# Design review: a minibinder against a YqgE/AlgH family protein

Target sequence: MASLIEPGSLLISMPSMLDPNFMHTVVLLVDHTPMGAYGLVVNRQLGADLGGLMSDRTSSTFPVYCGGPVETQTLQFVHRLPQLISGGTRLGQDLYLGGSIEAMLGVVEEEGVGADLRVLLGSSGWGGGQLENELQTGSWRQAPPDADSVFKAGSAESIWRAILGGLDAEGEQLSHLPPDVRWN

Starting binder, 72 residues: MSFEIFLLILHRPGKPETLIIIKDEEALREAARRRGIDFEEIRRRFSELAADPERRTERFELDGYEVEITLQ

Backbone model:
């Protein structure tokens, strides 16, 4: 039986992951139970920013990420700013899911806050047994919680390659594979 | 109903706030259904807010949630 994965852990898609929603992704796992799992893709930036989504509340150009294909109009954020943004759920290693929206809007105006905050639309879900099966068949590489990986800047592919390449010798080899030749 | 895009912020004690960008009536109906919230009451309050040139935000309690509506 596959064991449940600790909240805050990372799932790094393997090159065999061909689902367009998840190829070249890093997923922050929020919850994993026998009934299913819930996570946020953290490395896919949308073309939108907060000011475009919440124009009456902010003019900020703070980037918005795509957390996955589920509930794509629901805004979420992850951060390591619990002293400034209260009311979040702790995920481990000083990561927090959500909290006060008003407080979050206050901090997005600060320079450099992108190293401590990520705002996302949508989320990712797995049914009972689904994540376990995908792990067993090699679709994902599991890694322990790492807040620096969650807040890494760059393109989706560059972030994915950097995180995968930092895991071990196999990850380093896989991180140098050319763009997905199986699509060509 | 004429739909202006608005923000729906929901807070249940002990849980993080949830923000949903409501672009149309179907999005509102689905958001309400998922959370067990009275769709017609939110719709009514949104309509009243949208018709009021002096206000852009309303806050109230509904079905165990603290609710905020903010017009875009």
């Amino acid at each position: 039986m596959a064991s449940l994965i600790e909240p805050g852990s990372l799932l790094i898609s393997m090159p065999s992951m061909l689902d367009p929603n998840f190829m070249h992704t890093v997923v922050l796992l929020v919850d994993h139970t026998p009934m299913g799992a819930y996570g946020l893709v953290v490395n896919r930036q949308l073309g939108a920013d907060l000011g475009g989504l919440m124009s009456d509340r902010t003019s900020s150009t703070f980037p918005v990420y795509c957390g996955g294909p589920v509930e794509t109009q629901t805004l979420q954020f992850v951060h390591r700013l619990p002293q400034l943004i209260s009311g979040g759920t702790r995920l481990g290693q000083d990561l927090y899911l959500g909290g006060s929206i008003e407080a979050m809007l206050g901090v997005v105006e600060e320079e450099g806050v992108g190293a401590d905050l990520r705002v996302l639309l949508g989320s990712s879900g797995w049914g009972g047994g689904q994540l376990e099966n995908e792990l067993q068949t090699g679709s994902w590489r599991q890694a322990p919680p790492d807040a620096d990986s969650v807040f890494k800047a760059g393109s989706a592919e560059s972030i994915w390659r950097a995180i995968l390449g930092g895991l071990d010798a196999e990850g380093e080899q896989l991180s140098h594979l050319p763009p997905d030749v199986r699509w060509n | 109903m004429s739909f202006e895009i608005f923000l729906l912020i929901l807070h249940r004690p002990g849980k993080p706030e949830t923000l949903i960008i409501i672009k149309d009536e179907e999005a509102l109906r689905e958001a309400a259904r998922r959370r067990g919230i009275d769709f017609e009451e939110i719709r009514r309050r949104f309509s009243e807010l949208a018709a009021d040139p002096e206000r852009r935000t309303e806050r109230f309690e509904l079905d165990g949630y603290e609710v905020e509506i903010t017009l875009q």

The site on this YqgE/AlgH family protein combines the hydrophobic residues Leu53, Met54, Leu75 and Ile101 with charged loops bearing Asp56, Arg57 and Glu71. The binder's second strand pairs with the backbone of target Gln73 and Leu75, while the preceding loop lies against target Gly88, Gly98, Ser100 and Ile101. Charged binder residues form salt bridges with the target's loops.

All structures and binding effects here are model predictions, so experiments might show otherwise. Each mutant is made from the incumbent, the best design so far, and compared with it.

## I9V+E17V+I20N+L71N

Binder Ile9 rests against target Ile101, and binder Glu17 contacts Ser100 and Ile101, hydrogen-bonding to the latter's backbone. Binder Ile20 lies on target Gln73 and Thr74, while binder Leu71 grazes Asp56.

The predicted binding call is a large loss, and the starting design stays. The mutant cannot be placed reliably on the target. Valine cannot make glutamate's side-chain hydrogen bond, and the asparagines may destabilize their strands, but these effects cannot be separated.

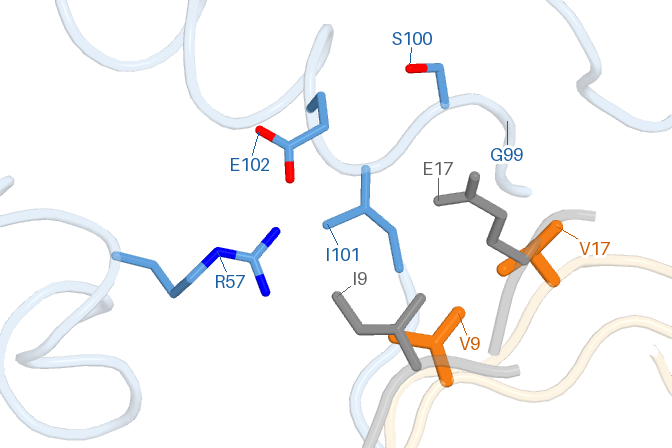
E17V and I9V are shown near target Arg57, Ser100 and Ile101, with old side chains gray, new ones orange and target residues blue. Throughout, dashed lines are the polar contacts of just the one model drawn; the text goes by what most predictions agree on, which may be fewer bonds.

## K15Y+E17R+R56P+L71F

Binder Lys15 grazes target Gly87, and binder Glu17 bonds to the Ile101 backbone. Binder Arg56 forms a salt bridge with target Asp56, which binder Leu71 only brushes.

In this mutant, the modelled bond with the target is far weaker than in the incumbent, so the edits are dropped. No dependable binding geometry emerges. Reversing the charge at position 17 and removing the salt bridge are both plausible causes.

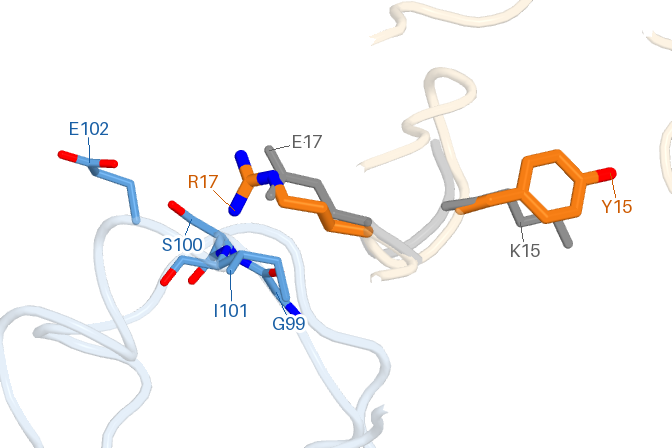
E17R and K15Y are overlaid on the incumbent's pose, with target Gly99 through Glu102.

## E17M

Only binder Glu17 changes, putting an uncharged side chain of similar length where glutamate meets target Ser100 and Ile101.

When E17M is applied, contact with the target should weaken sharply, and Glu17 stays. The binder's placement becomes uncertain. Since methionine offers comparable bulk, the likely missing ingredient is the carboxylate and its hydrogen bond to the target backbone.

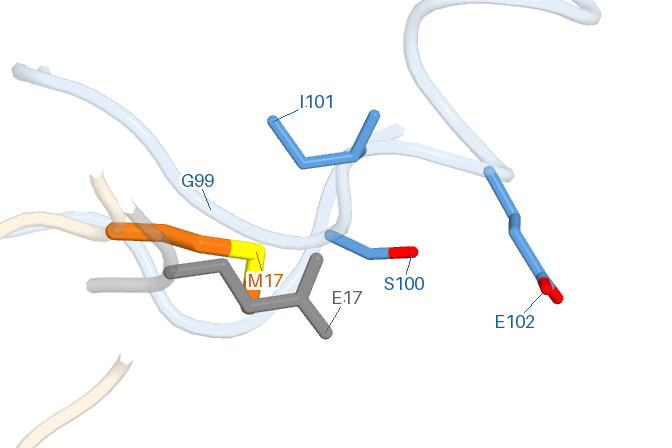
E17M is shown beside target Gly99, Ser100, Ile101 and Glu102.

## E17R+L19R+I22M+L71I

Along with Glu17 and its bond to target Ile101, this mutant changes binder Leu19, which pairs with the Leu75 backbone and nestles among target Met54, Leu75 and Ile101. Binder Ile22 and Leu71 lightly touch target Gln73 and Asp56, respectively.

Against the target, the mutant is predicted to perform far worse than the incumbent and is set aside. Its contacts cannot be assigned. Besides losing the carboxylate, it would bring a charge into a hydrophobic patch, probably at further cost.

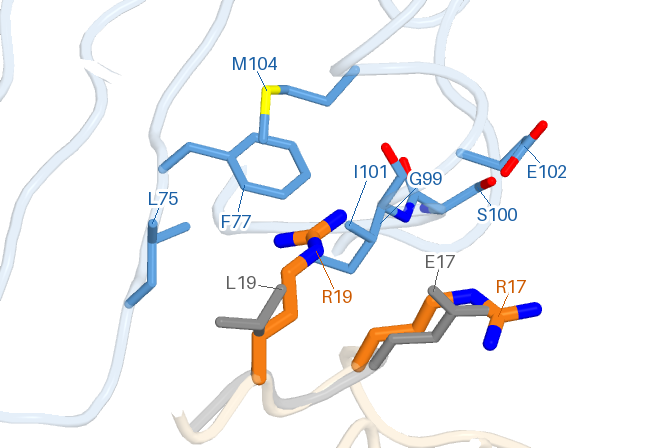
L19R and E17R are overlaid on the incumbent's pose near target Leu75, Phe77, Ile101 and Met104.

## K23Y

Binder Lys23, in the loop after the second strand, leans on target Gln73.

The computed effect of K23Y is about neutral, and the incumbent stands. Tyrosine keeps the contact and adds a hydrogen bond to Gln73, which may merely replace bonds that both groups otherwise make with water.

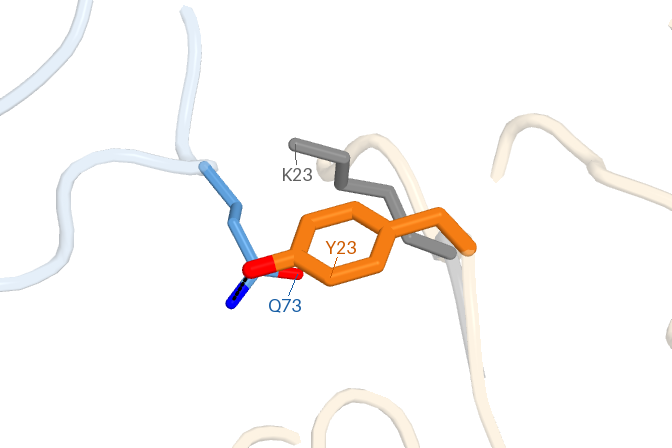
K23Y is shown with target Gln73.

## E17L+I20T+I21V+R34K

Binder Glu17 bonds to target Ile101, and binder Ile20 covers Gln73 and Thr74. Binder Ile21 touches target Leu53 and pairs with the Gln73 backbone, while Arg34, on the binder's first helix, bridges to target Glu71.

These edits are expected to lower affinity greatly, and none is kept. No reliable complex is predicted. As with methionine, the absence of a carboxylate at position 17 could suffice, so little can be inferred about the other edits.

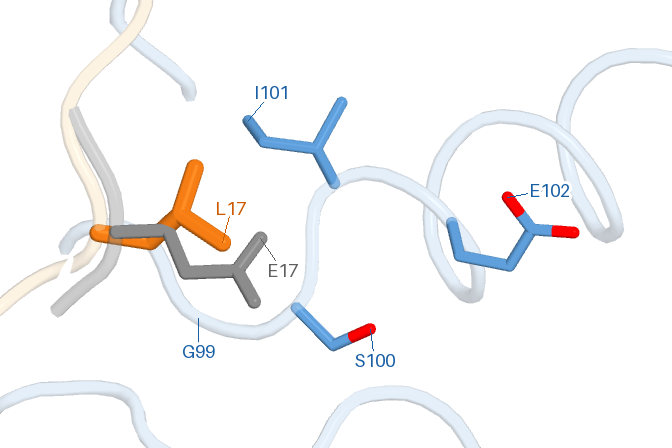
E17L is overlaid on the incumbent's pose beside target Gly99 through Glu102.

## E17D

Binder Glu17, against target Ser100 and Ile101, is shortened by one methylene while keeping its charge.

The predicted binding call for E17D is a gain, and it becomes the incumbent. Asp17 retains the earlier contacts and adds both packing and a backbone-to-backbone hydrogen bond with target Gly99. Elsewhere, binder Gln72 gains a hydrogen bond to target Ser55. A carboxylate suits the exposed backbone amides at the start of a helix, where Ile101 sits, and the shorter reach probably draws the binder's loop closer.

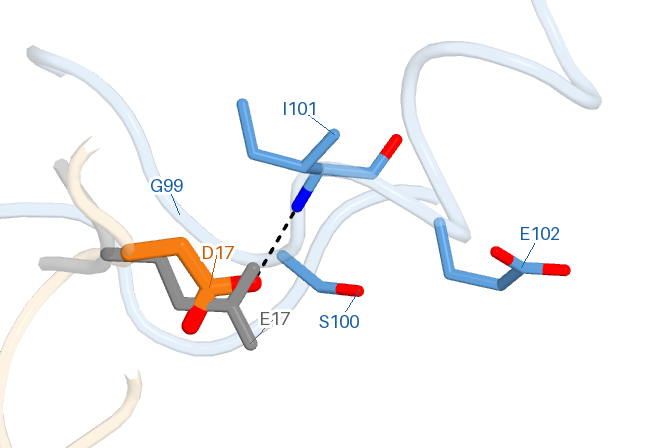
E17D is shown with target Gly99, Ser100, Ile101 and Glu102.

## L7I+D17E+A51S+R56K

Binder Leu7 contacts target Met54, Asp17 engages target Gly99 through Ile101, and Arg56 pairs with target Asp56. Ala51, on the binder's second helix, has no lasting target contact.

In this mutant, the modelled bond with the target is weaker than in the incumbent, which stays. Ile7 still reaches Met54, Ser51 remains uninvolved, and binder Lys23 gains a backbone hydrogen bond to target Gln73. However, Glu17 holds only Ile101, and Lys56 merely brushes Asp56. The lost loop contacts and salt bridge could both contribute.

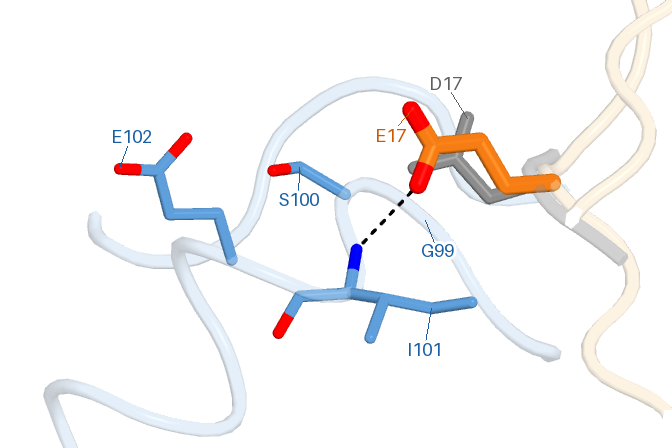
D17E is shown beside target Gly99 through Glu102.

## K15M+L19E+R34M+E68W

Binder Lys15 skims target Gly87, and binder Leu19 occupies the hydrophobic patch around Leu75. Binder Arg34 and Glu68 form salt bridges with target Glu71 and Arg57, respectively.

With these edits applied, predicted contact with the target weakens severely, and they are discarded. The mutant has no trustworthy placement despite retaining Asp17. Pushing an acid into the patch while removing those salt bridges is a likely explanation.

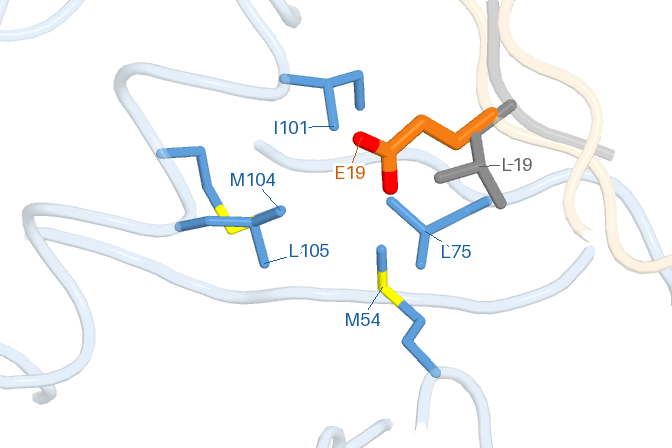
L19E is overlaid on the incumbent's pose among target Met54, Leu75, Ile101, Met104 and Leu105.

## K15P

Binder Lys15, just ahead of Pro16 and Asp17 in the loop, makes only glancing contact with target Gly87.

The K15P mutant is predicted to perform far worse than the incumbent, so lysine stays. Its position on the target is unresolved, and so slight an original contact does not explain the loss. Consecutive prolines may force a loop shape that displaces Asp17.

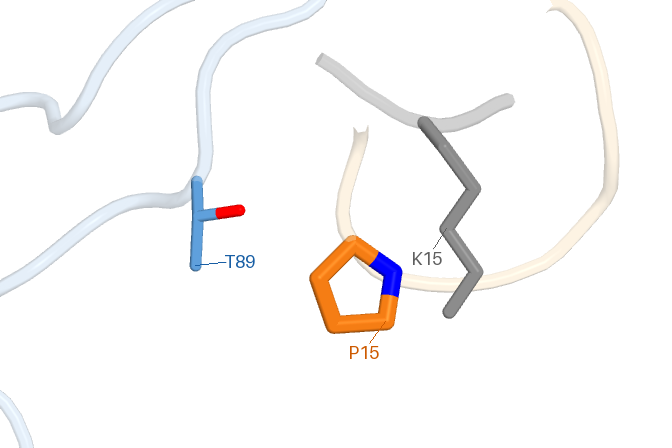
K15P is overlaid on the incumbent's pose near target Thr89.

## R43K

Arg43 sits on the binder's second helix, with no persistent target contact.

The computed verdict on R43K is essentially no effect, and it is not adopted. Lysine also stays clear of the target and preserves the charge, which probably accounts for the tolerance.

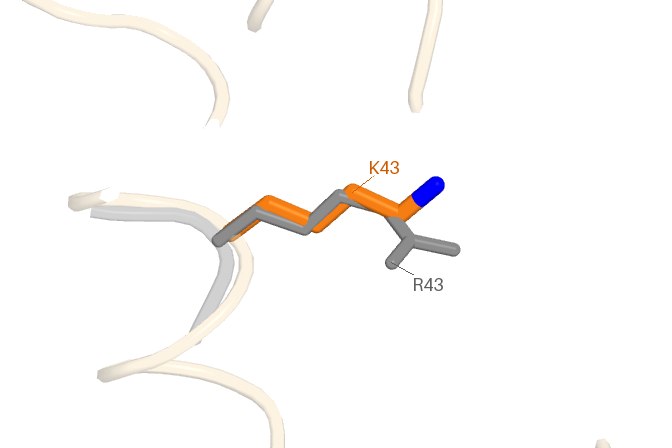
R43K is shown with no target residue close enough to draw.

## I20V

Ile20, on the binder's pairing strand, rests against target Gln73 in the incumbent.

I20V is expected to leave affinity roughly intact, and the incumbent is unchanged. Valine keeps the Gln73 contact. Both residues are beta-branched and suit a strand, so the extra carbon appears dispensable.

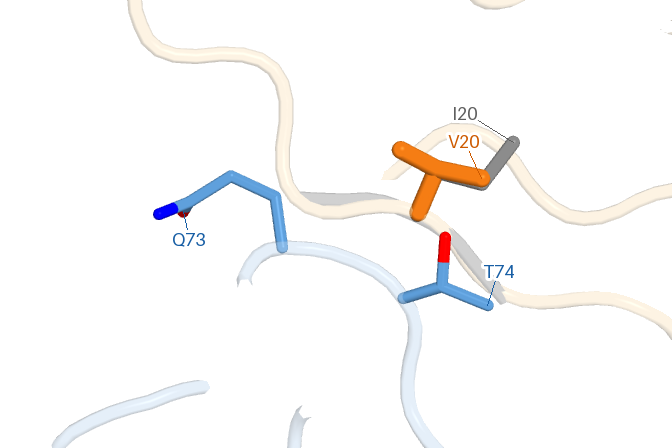
I20V is shown with target Gln73 and Thr74.

## I5K+I20V+R55K+T70D

Binder loop residues Ile5 and Arg55 have no stable target contacts. Binder Ile20 touches target Gln73, and Thr70, on the binder's fourth strand, lies against target Asp56 and Arg57.

The predicted binding call is a gain, and all four edits join E17D in the incumbent. Lys5 hydrogen-bonds to the backbone of target Leu53, Val20 contacts Gln73 and Thr74, and Asp70 forms a salt bridge with Arg57. Lys55 stays uninvolved. Binder Arg35 gains a hydrogen bond to target Thr74, while binder Gln72 trades a Ser55 hydrogen bond for packing against Asp56.

Since I20V alone is about neutral, the polar contacts of Lys5 and Asp70 are the likelier contributors, though neither is isolated.

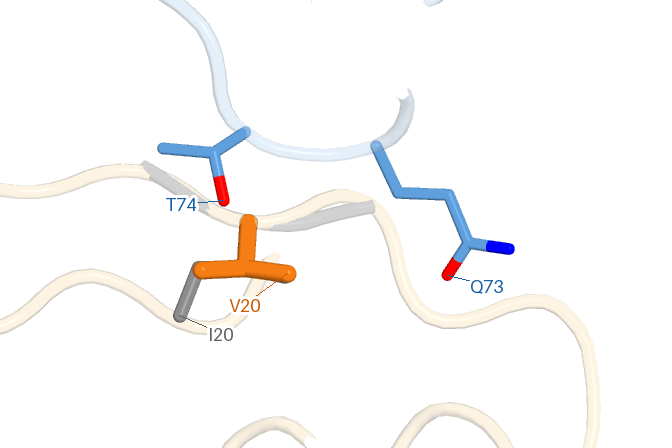
This mutant's I20V edit is shown beside target Gln73 and Thr74.

## H11R

His11, on the binder's first strand, does not consistently touch the target.

In the H11R mutant, the modelled bond is about as strong as in the incumbent, which is retained. Arg11 brings a positive charge near target Arg57, and binder Arg35 loses its bond to target Thr74. Neither change seems costly, perhaps because water screens the charges and replaces the bond.

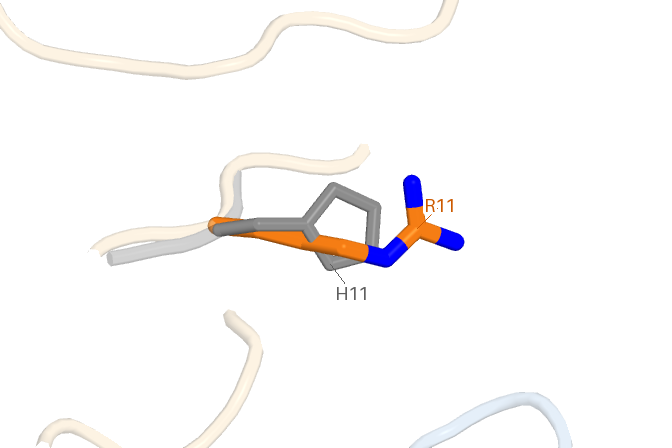
H11R is shown with no target residue within drawing range.

## K15A+V20H+R34Y+D70W

Binder Lys15 brushes target Gly87, and binder Val20 contacts Gln73 and Thr74. Binder Arg34 and Asp70 bridge to target Glu71 and Arg57, respectively.

The computed effect on binding is unfavorable, and the incumbent holds. Ala15 still brushes Gly87, while His20 leaves Gln73 and hydrogen-bonds to Thr74. Tyr34 and Trp70 touch their former partners without salt bridges, suggesting that aromatic packing substitutes poorly for charge here. Binder Lys5 and Arg35 also lose hydrogen bonds, and binder Gln72 shifts one from the backbone of target Asp56 to that of Leu53, so the cause may be shared.

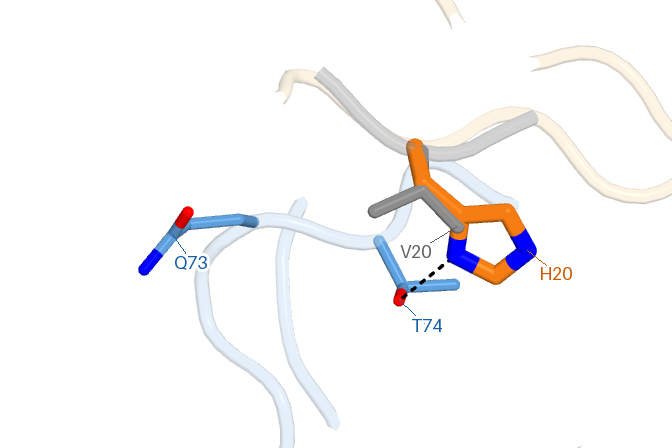
V20H is shown with target Gln73 and Thr74.

## I21A+R34L+R56K+L71I

Binder Ile21 presses against target Leu53. Binder Arg34 and Arg56 pair with target Glu71 and Asp56, the latter also grazed by binder Leu71.

These edits are expected to lower affinity and are not kept. Ala21 preserves backbone pairing with target Gln73 but no longer reaches Leu53. Leu34 touches Glu71 without a salt bridge, and Lys56 and Ile71 only skim Asp56. Binder Asp70 now sits near that like-charged residue, and binder Lys5 and Arg35 lose hydrogen bonds, although Gln72 gains one to target Ser55. Reduced packing and poorer charge pairing may both matter.

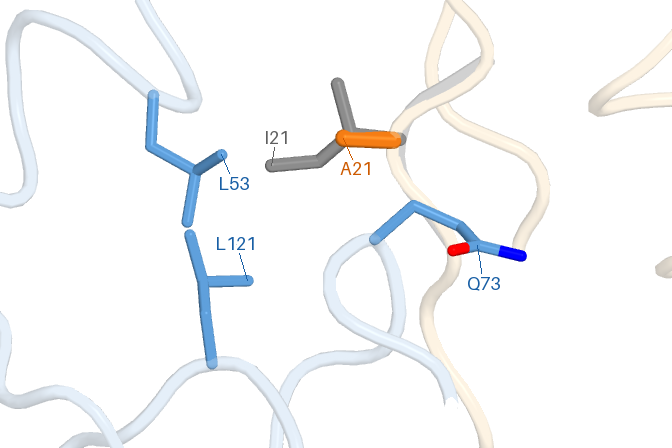
I21A is shown with target Leu53, Gln73 and Leu121.

## The accumulated edits: I5K+E17D+I20V+R55K+T70D

The overall best design has a confidently modelled interface and is predicted to bind far better than the starting binder.

Final sequence: MSFEKFLLILHRPGKPDTLVIIKDEEALREAARRRGIDFEEIRRRFSELAADPEKRTERFELDGYEVEIDLQ

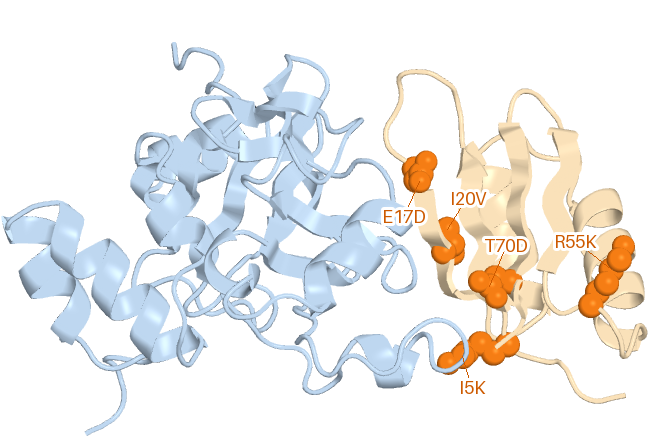
The whole final complex is shown with the target pale blue, the binder pale orange and side chains that differ from the start as orange spheres.

## What this target wants from a binder

The predictions favor an acid at binder position 17, preferably aspartate, against target Gly99 through Ile101. Beside it, they favor a strand paired with target Gln73 and Leu75, carrying hydrophobic Leu19 and Ile21, with either isoleucine or valine between them. Binder Leu7, Pro16 and Gln72 supply further packing.

Around this core, the favored design matches charges: binder Arg34 and Arg35 to target Glu71, binder Arg56 to target Asp56, and binder Glu68 and Asp70 to target Arg57. Binder Lys5 reaches the target's Leu53 backbone. Support for these choices, and for Leu19 and Ile21, rests on modelled contacts and combined edits.

The single edits at binder positions 11, 23 and 43 make little predicted difference. The predictions argue most directly against proline at 15 and losing the acid at 17, and more tentatively against a charge at 19, a small residue at 21, or giving up the salt bridges.